Client: The target is the bacterial transcription elongation factor GreA: MTKFLTEEGLKKLKDELENRKTTLRQDIANAIKEAKEQGDLSENAEYSEAKRQQSENESKIAELEFILKEAQVVAYSKSEDTVQMSSTVKVKYNGSEMEFKIVGSNEADPASFKISNESPMGRSFLGKKKGDKVDVETPGGRMKYEIMDVR

The starting design is a 77-residue minibinder: SEEERREYREVRRVVRNYQKLAEKLEKREDPESKELARLILYHLRKVEEARDDPKLQAEILILLTFYLFDEYWGVLR

In silico complex, binder last:
């Protein structure tokens, strides 16, 4: 289970959790109620299926709550203005400013200024903040970048 | 100005280092190293063509460094 989620990933999980705790939980409760109205519960396939869905939904709720608790702890322990996954970083090098975005390796595209969090360049910026000067040993020598903004 | 002279020296320093890297890669036998050498030299020519635009020179060098670290990291190892 990953400890680092993008804001979009967190939102998706929070939205799923809310739906499972409200709408889906109520729909299942209604299905159980309707199945009970048929009488004989020991042979009632609708009741058995509704109870299975209830168990599955409550299990998933617990899983999502655990994931979100762990993700919130990691996010809380990092500075709000710290470079992290999905950050857009404005840097200054040799009098010129440039922006790039830290992304996962599957999304990396240098021509679009998206660099991998796993590349040597991306790793050099993770955890840094506005005002930090970042020395990167590159194939072109040591290059010093200044972080002008993180958003 | 002093800042302009410092910026010029930085560009020259990085260009020299990339020229050396391209020469080293050209001597390798694998096609990936030869292609990388051509990519480096192409961008260095663009830096020379931009001698009157220090901002563009810096941008080209930054972009070349991104390519080397993202696209060609395995070749450089």
């Amino acid at each position: 289970m990953t400890k680092f989620l993008t804001e979009e990933g967190l939102k998706k999980l929070k939205d799923e959790l809310e739906n499972r705790k409200t709408t889906l939980r109520q729909d299942i409760a209604n299905a159980i109620k309707e199945a009970k109205e048929q009488g004989d519960l020991s042979e009632n396939a609708e009741y058995s299926e509704a109870k299975r869905q209830q168990s599955e939904n409550e299990s998933k709720i617990a899983e999502l709550e655990f994931i979100l608790k762990e993700a919130q702890v990691v996010a809380y322990s990092k500075s709000e203005d710290t470079v992290q996954m999905s950050s857009t970083v404005k840097v200054k090098y040799n009098g010129s400013e440039m922006e790039f975005k830290i992304v996962g390796s599957n999304e990396a595209d240098p021509a679009s200024f998206k660099i991998s969090n796993e590349s040597p360049m991306g790793r050099s910026f993770l955890g840094k903040k506005k005002g930090d000067k970042v020395d990167v040993e590159t194939p072109g020598g040591r290059m010093k970048y200044e972080i002008m903004d993180v958003r | 100005s002093e800042e302009e002279r410092r910026e010029y020296r930085e560009v020259r320093r990085v260009v020299r280092n990339y020229q050396k890297l391209a020469e080293k890669l050209e001597k390798r036998e694998d096609p990936e190293s030869k292609e990388l050498a051509r990519l480096i030299l192409y961008h260095l020519r663009k830096v020379e063509e931009a001698r009157d635009d220090p901002k563009l020179q810096a941008e080209i060098l930054i972009l070349l460094t991104f390519y080397l670290f993202d696209e060609y990291w395995g070749v450089l190892r």

How does it sit?

Consultant: Every structure and binding change here is a computed prediction, not an observation. Binder helix 1 runs along two target loops, with Glu7 and Glu10 near the target's Tyr93 and Asn94, and Arg13, Asn17 and Tyr18 along its Pro139 to Arg142. Helix 3 lays Ile62, Phe66 and Phe69 across a largely nonpolar target surface that includes Met98, Phe100, Ile115 and Met121, while Asp70 hydrogen-bonds to target Ser119.

Client: What's the verdict on Lys55→Glu?

Consultant: Neutral: predicted binding is essentially unchanged, so Lys55 stays. This helix 3 lysine only grazes target Ser96, whereas glutamate rests against it. Binder Phe66 gains target Phe113, and binder Glu59 loses target Met98. Charge seems to matter little here.

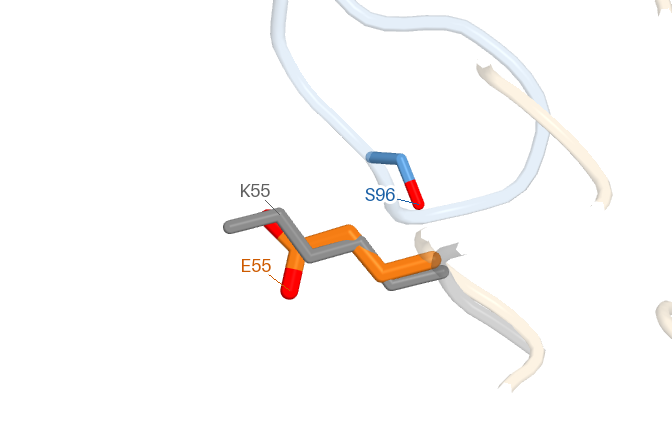
Lys55→Glu beside target Ser96, with the old side chain gray, the new one orange and target residues blue. In every panel, a dashed line is a polar contact in that particular model; some don't hold up in repeat predictions, and the text doesn't count them.

Client: Is the Tyr18→Lys mutant a better binder than the working design?

Consultant: No, it's predicted to be far poorer. Tyrosine lies against target Pro139 and Gly140, while the mutant cannot be placed reliably on the target. A flexible, charged chain is probably a poor substitute for a ring against proline.

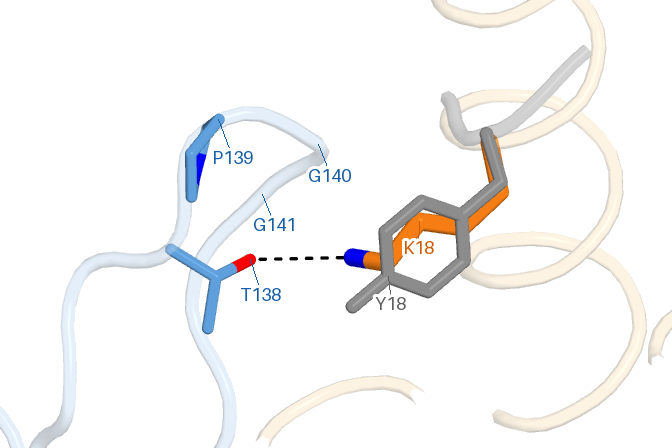
Tyr18→Lys with target Thr138, Pro139, Gly140 and Gly141.

Client: Does Tyr18→Val make it a weaker binder?

Consultant: Yes, weaker in the prediction. Valine scarcely reaches target Pro139 and Gly140, so it seems too short to cover that loop. Binder Tyr67 also loses target Pro110, and new contacts with target Tyr93 and Val136 don't compensate.

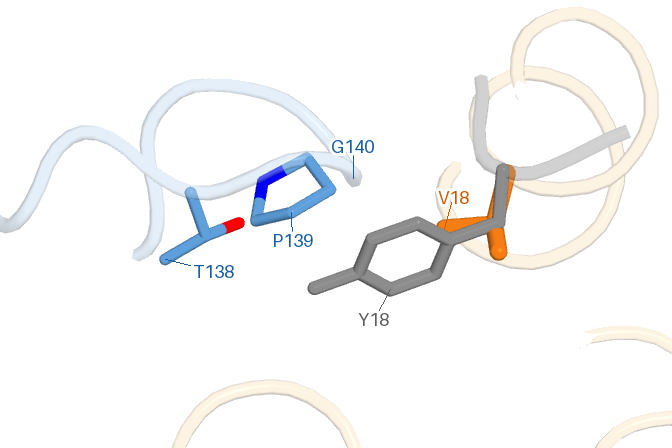
Tyr18→Val with target Thr138, Pro139 and Gly140.

Client: Should Val14→Leu bind worse than the working design?

Consultant: Yes, it's expected to bind worse. Val14, on helix 1, only brushes target Tyr93 and Gly140, while leucine presses against Tyr93 and Met143. Among other shifts, binder Glu59 loses target Met98. The extra bulk may disturb how the helices settle.

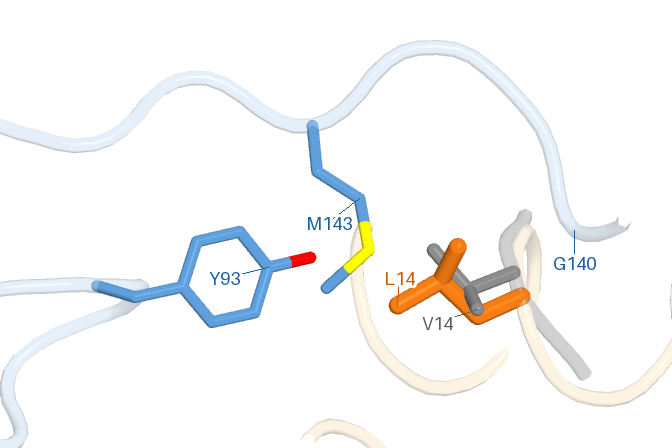
Val14→Leu with target Tyr93, Gly140 and Met143.

Client: What's the verdict on Tyr18→Gln?

Consultant: Unfavourable, with weaker predicted binding. Glutamine merely skims target Thr138 and Gly140. Binder Leu21 reaches target Pro139, but binder Thr65 and Leu68 lose their contacts with that loop. A polar amide apparently can't replace the ring's broad face.

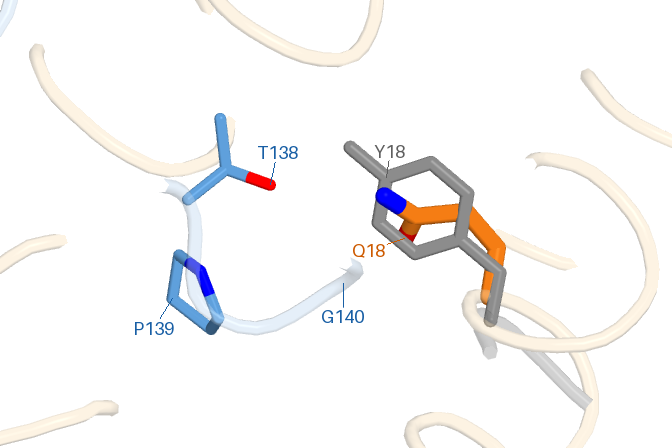
Tyr18→Gln with target Thr138, Pro139 and Gly140.

Client: Is Phe66→Ile a better binder than the working design?

Consultant: Yes, it's predicted to be better, and it becomes the working design. Both side chains reach from helix 3 to target Ile115 and Met121, but isoleucine touches Pro110 in place of Phe100. A smaller, branched shape may fit this hydrophobic patch more comfortably.

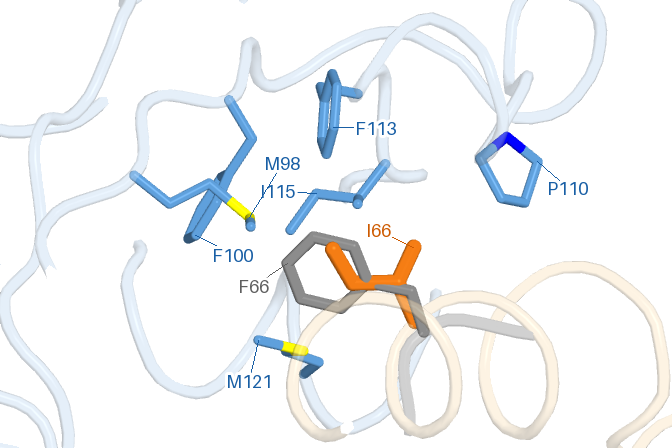
Phe66→Ile with target Phe100, Pro110, Ile115 and Met121.

Client: Does Tyr18→Leu weaken binding?

Consultant: Not weaker, just about equivalent as modelled, and Tyr18 stays. Leucine preserves the packing against target Pro139 and Gly140, though binder Asp70 loses a hydrogen bond to the target's Ser116 backbone. A nonpolar side chain with enough reach seems adequate in this design.

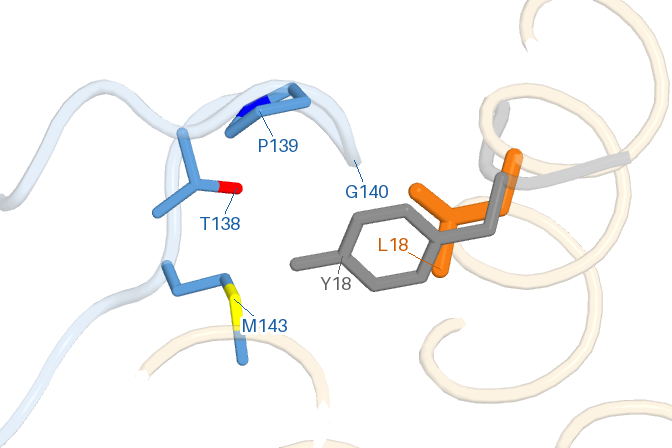
Tyr18→Leu with target Thr138, Pro139, Gly140 and Met143.

Client: Should Arg13→Tyr bind worse than the working design?

Consultant: Yes, the prediction is worse. Arginine, on helix 1, hydrogen-bonds to the backbone of target Arg142; tyrosine just leans on Gly141. Binder Asp70 also loses its bond to target Ser116. The exposed loop backbone probably suits a long, flexible hydrogen-bond donor.

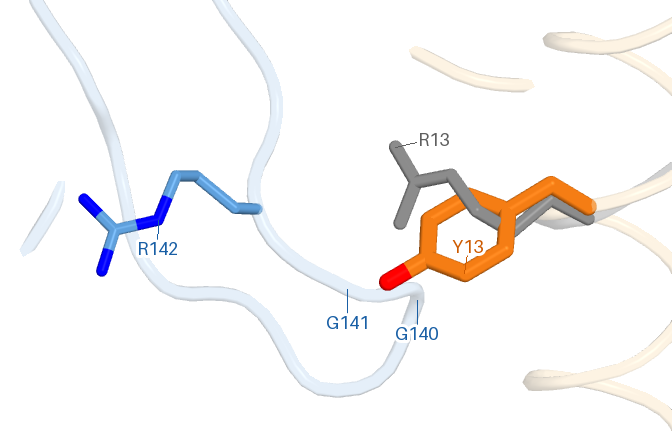
Arg13→Tyr with target Gly140, Gly141 and Arg142.

Client: What's the verdict on Val14→Ala?

Consultant: Very unfavourable, with far weaker predicted binding. No dependable bound arrangement emerges, and valine's faint target contacts don't explain so large a loss. Since leucine also does worse, valine may be the size that supports the surrounding packing.

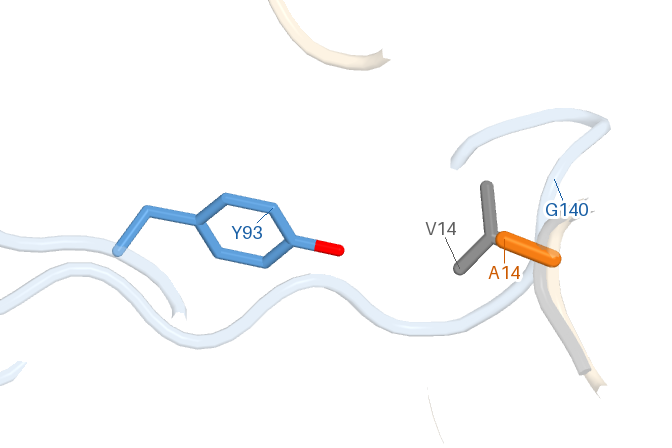
Val14→Ala with target Tyr93 and Gly140.

Client: Does Ile62→Trp give a better binder?

Consultant: No, a poorer one by prediction. Isoleucine, on helix 3, sits against target Tyr93, Met98 and Tyr145. Tryptophan gives up Tyr93 and reaches Phe100 and Phe113, while binder Ala58, Glu59 and Ile66 lose contacts. The large ring plausibly crowds its neighbours off the surface.

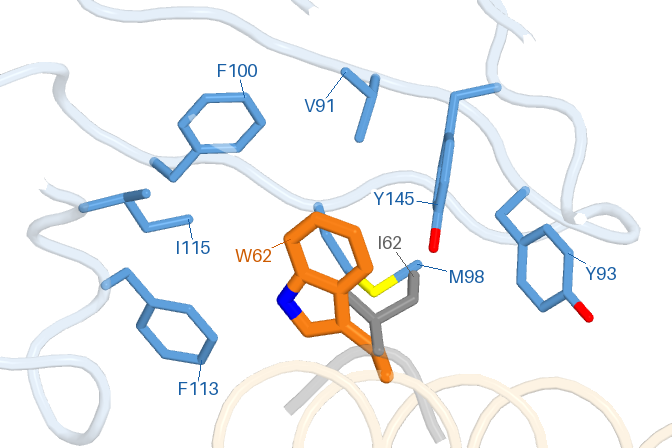
Ile62→Trp with target Tyr93, Met98, Phe100, Phe113 and Tyr145.

Client: Does Tyr18→Asn make the binder weaker?

Consultant: Yes, computed binding is weaker. Asparagine hydrogen-bonds to the backbone of target Gly140, but binder Asn17 loses its own bond there, and the ring's packing is gone. Despite gains elsewhere, binder Thr65 and Leu68 also lose contact with the loop. In effect, it seems to give up packing just to relocate a hydrogen bond.

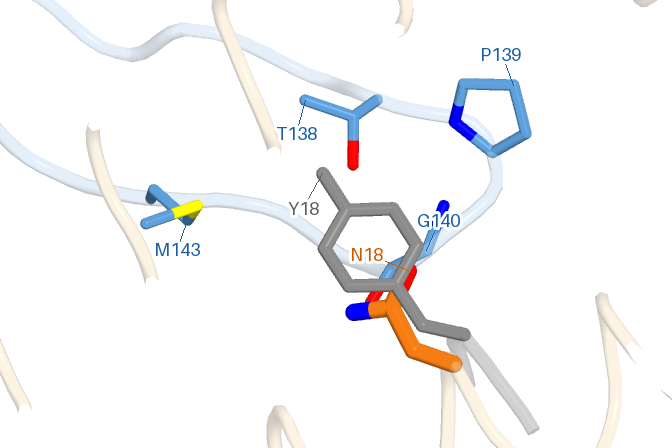
Tyr18→Asn with target Thr138, Pro139, Gly140 and Met143.

Client: Should Ile62→Val bind worse than the working design?

Consultant: No, it's expected to bind better, and it joins Ile66 in the working design. Valine keeps target Tyr93, Met98 and Tyr145 and adds Phe100. Binder Leu63 and Ile66 gain target Phe113, and binder Leu21 gains target Pro139. Trimming the side chain may let helix 3 settle closer, which fits tryptophan's result.

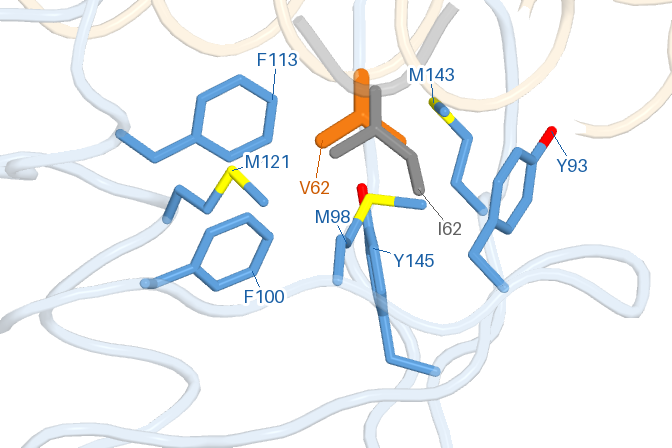
Ile62→Val with target Tyr93, Met98, Phe100 and Tyr145.

Client: What's the verdict on Glu7→Gln?

Consultant: Neutral: modelled binding is about the same, so Glu7 stays. Either residue rests on target Asn94 and makes a backbone hydrogen bond with it, neither of which should need a charge. Binder Leu21 loses target Pro139 at no evident cost.

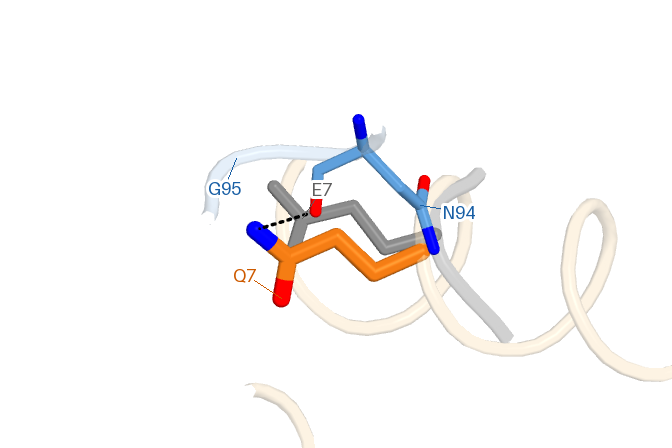
Glu7→Gln with target Asn94 and Gly95.

Client: With Val62 in place, is Tyr18→Leu a better binder?

Consultant: No, here it's predicted to be poorer. Leucine still covers target Pro139 and Gly140, but binder Leu21 loses Pro139 and binder Asp70 loses its bond to target Ser116. Those contacts don't clearly explain the difference from the earlier tie; tolerance for leucine seems to depend on the rest of the interface.

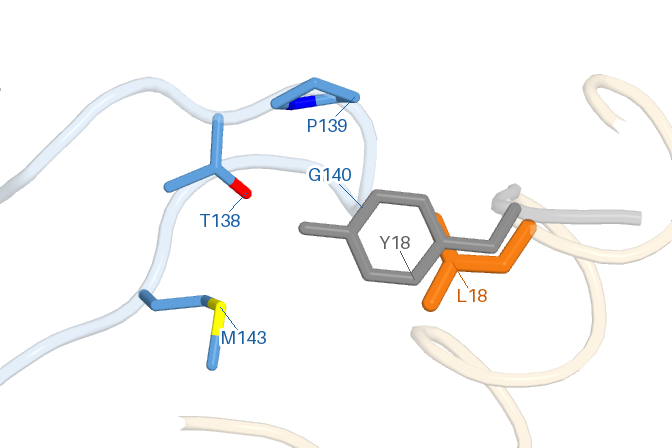
Tyr18→Leu with target Thr138, Pro139, Gly140 and Met143.

Client: Does Glu10→Leu weaken binding?

Consultant: Yes, predicted binding is far weaker. Leucine still lies against target Tyr93 and Asn94 but cannot make glutamate's hydrogen bond to Tyr93. Binder Arg13 also loses its bond to target Arg142. These polar links probably help hold helix 1 in position.

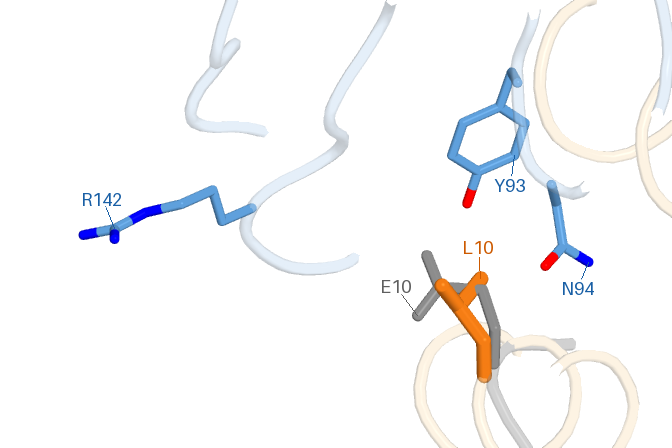
Glu10→Leu with target Tyr93, Asn94 and Arg142.

Client: Should Lys55→Thr bind worse than the working design?

Consultant: No, it's expected to bind about the same, and Lys55 stays. In this design lysine touches target Ser96 and hydrogen-bonds to the Glu97 backbone. Threonine both touches and hydrogen-bonds to Ser96, apparently an even exchange.

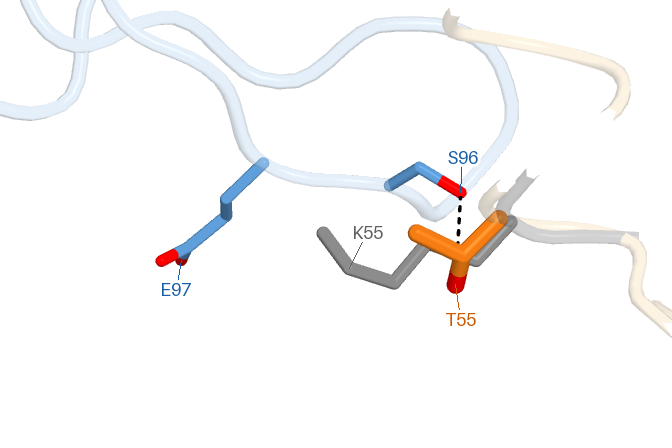
Lys55→Thr with target Ser96 and Glu97.

Client: What's the verdict on Asp70→Glu?

Consultant: Favourable: predicted binding improves, and the working design takes the mutation. Glutamate keeps the hydrogen bonds to target Ser119 and the Ser116 backbone, and adds packing against Pro110, Ile115 and Ser116. Its extra methylene seems to give helix 3 useful reach, although binder Leu21 and Phe69 lose target Pro139.

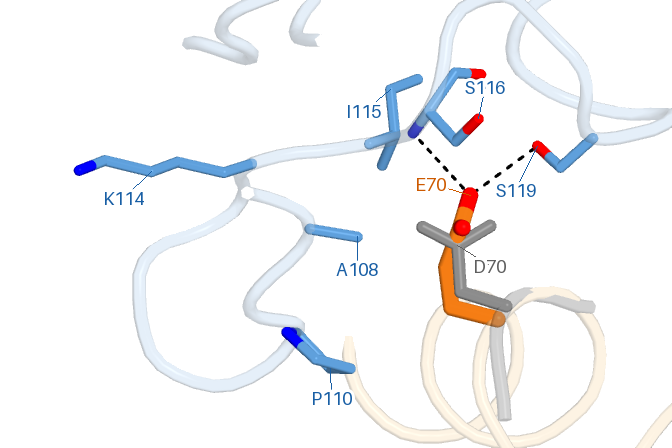
Asp70→Glu with target Pro110, Ile115, Ser116 and Ser119.

Client: With Glu70 in place, is Glu7→Gln a better binder?

Consultant: No, they're predicted to be on par, so Glu7 remains. The packing and backbone hydrogen bond with target Asn94 persist, again suggesting that the charge is dispensable.

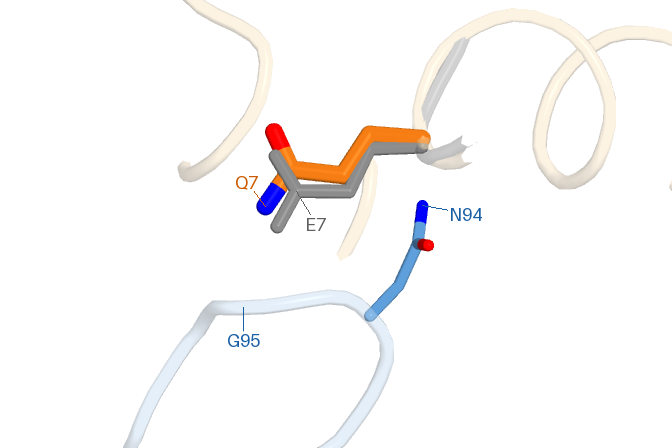
Glu7→Gln with target Asn94 and Gly95.

Client: Which design comes out best overall?

Consultant: Ile62→Val/Phe66→Ile/Asp70→Glu, which has a confidently modelled interface and is predicted to bind far better than the start. Its sequence is: SEEERREYREVRRVVRNYQKLAEKLEKREDPESKELARLILYHLRKVEEARDDPKLQAEILVLLTIYLFEEYWGVLR

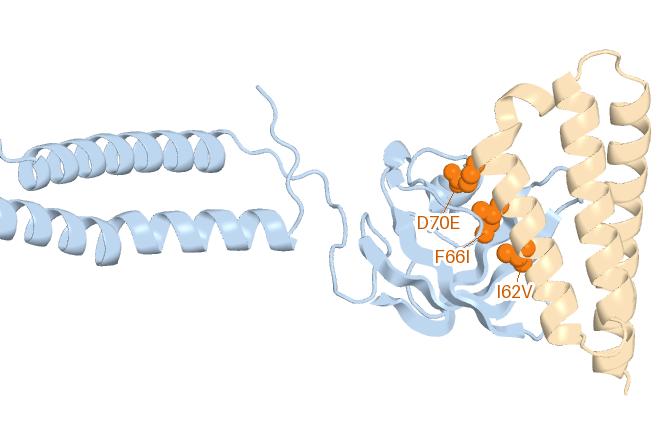
The whole final complex, with the target pale blue, the binder pale orange and the side chains of Val62, Ile66 and Glu70 as orange spheres.

Client: So what does this target want from a binder?

Consultant: On helix 3, the predictions favour compact, branched hydrophobic residues, Val62 and Ile66, against the target patch around Met98, Phe100 and Ile115. Beside them they favour Glu70, long enough to pack while hydrogen-bonding to target Ser116 and Ser119.

On helix 1, they favour Glu10 bonding to target Tyr93, Arg13 bonding to the target's Arg142 backbone, valine at 14, and the broad ring of Tyr18 over target Pro139 and Gly140. Binder positions 7 and 55 tolerate the polar alternatives tried.

They argue against large aromatics at 62 or 66, growing or shrinking Val14, giving up the hydrogen bonds at 10 or 13, and short, amide-bearing or charged residues at 18, where even leucine is an unreliable substitute.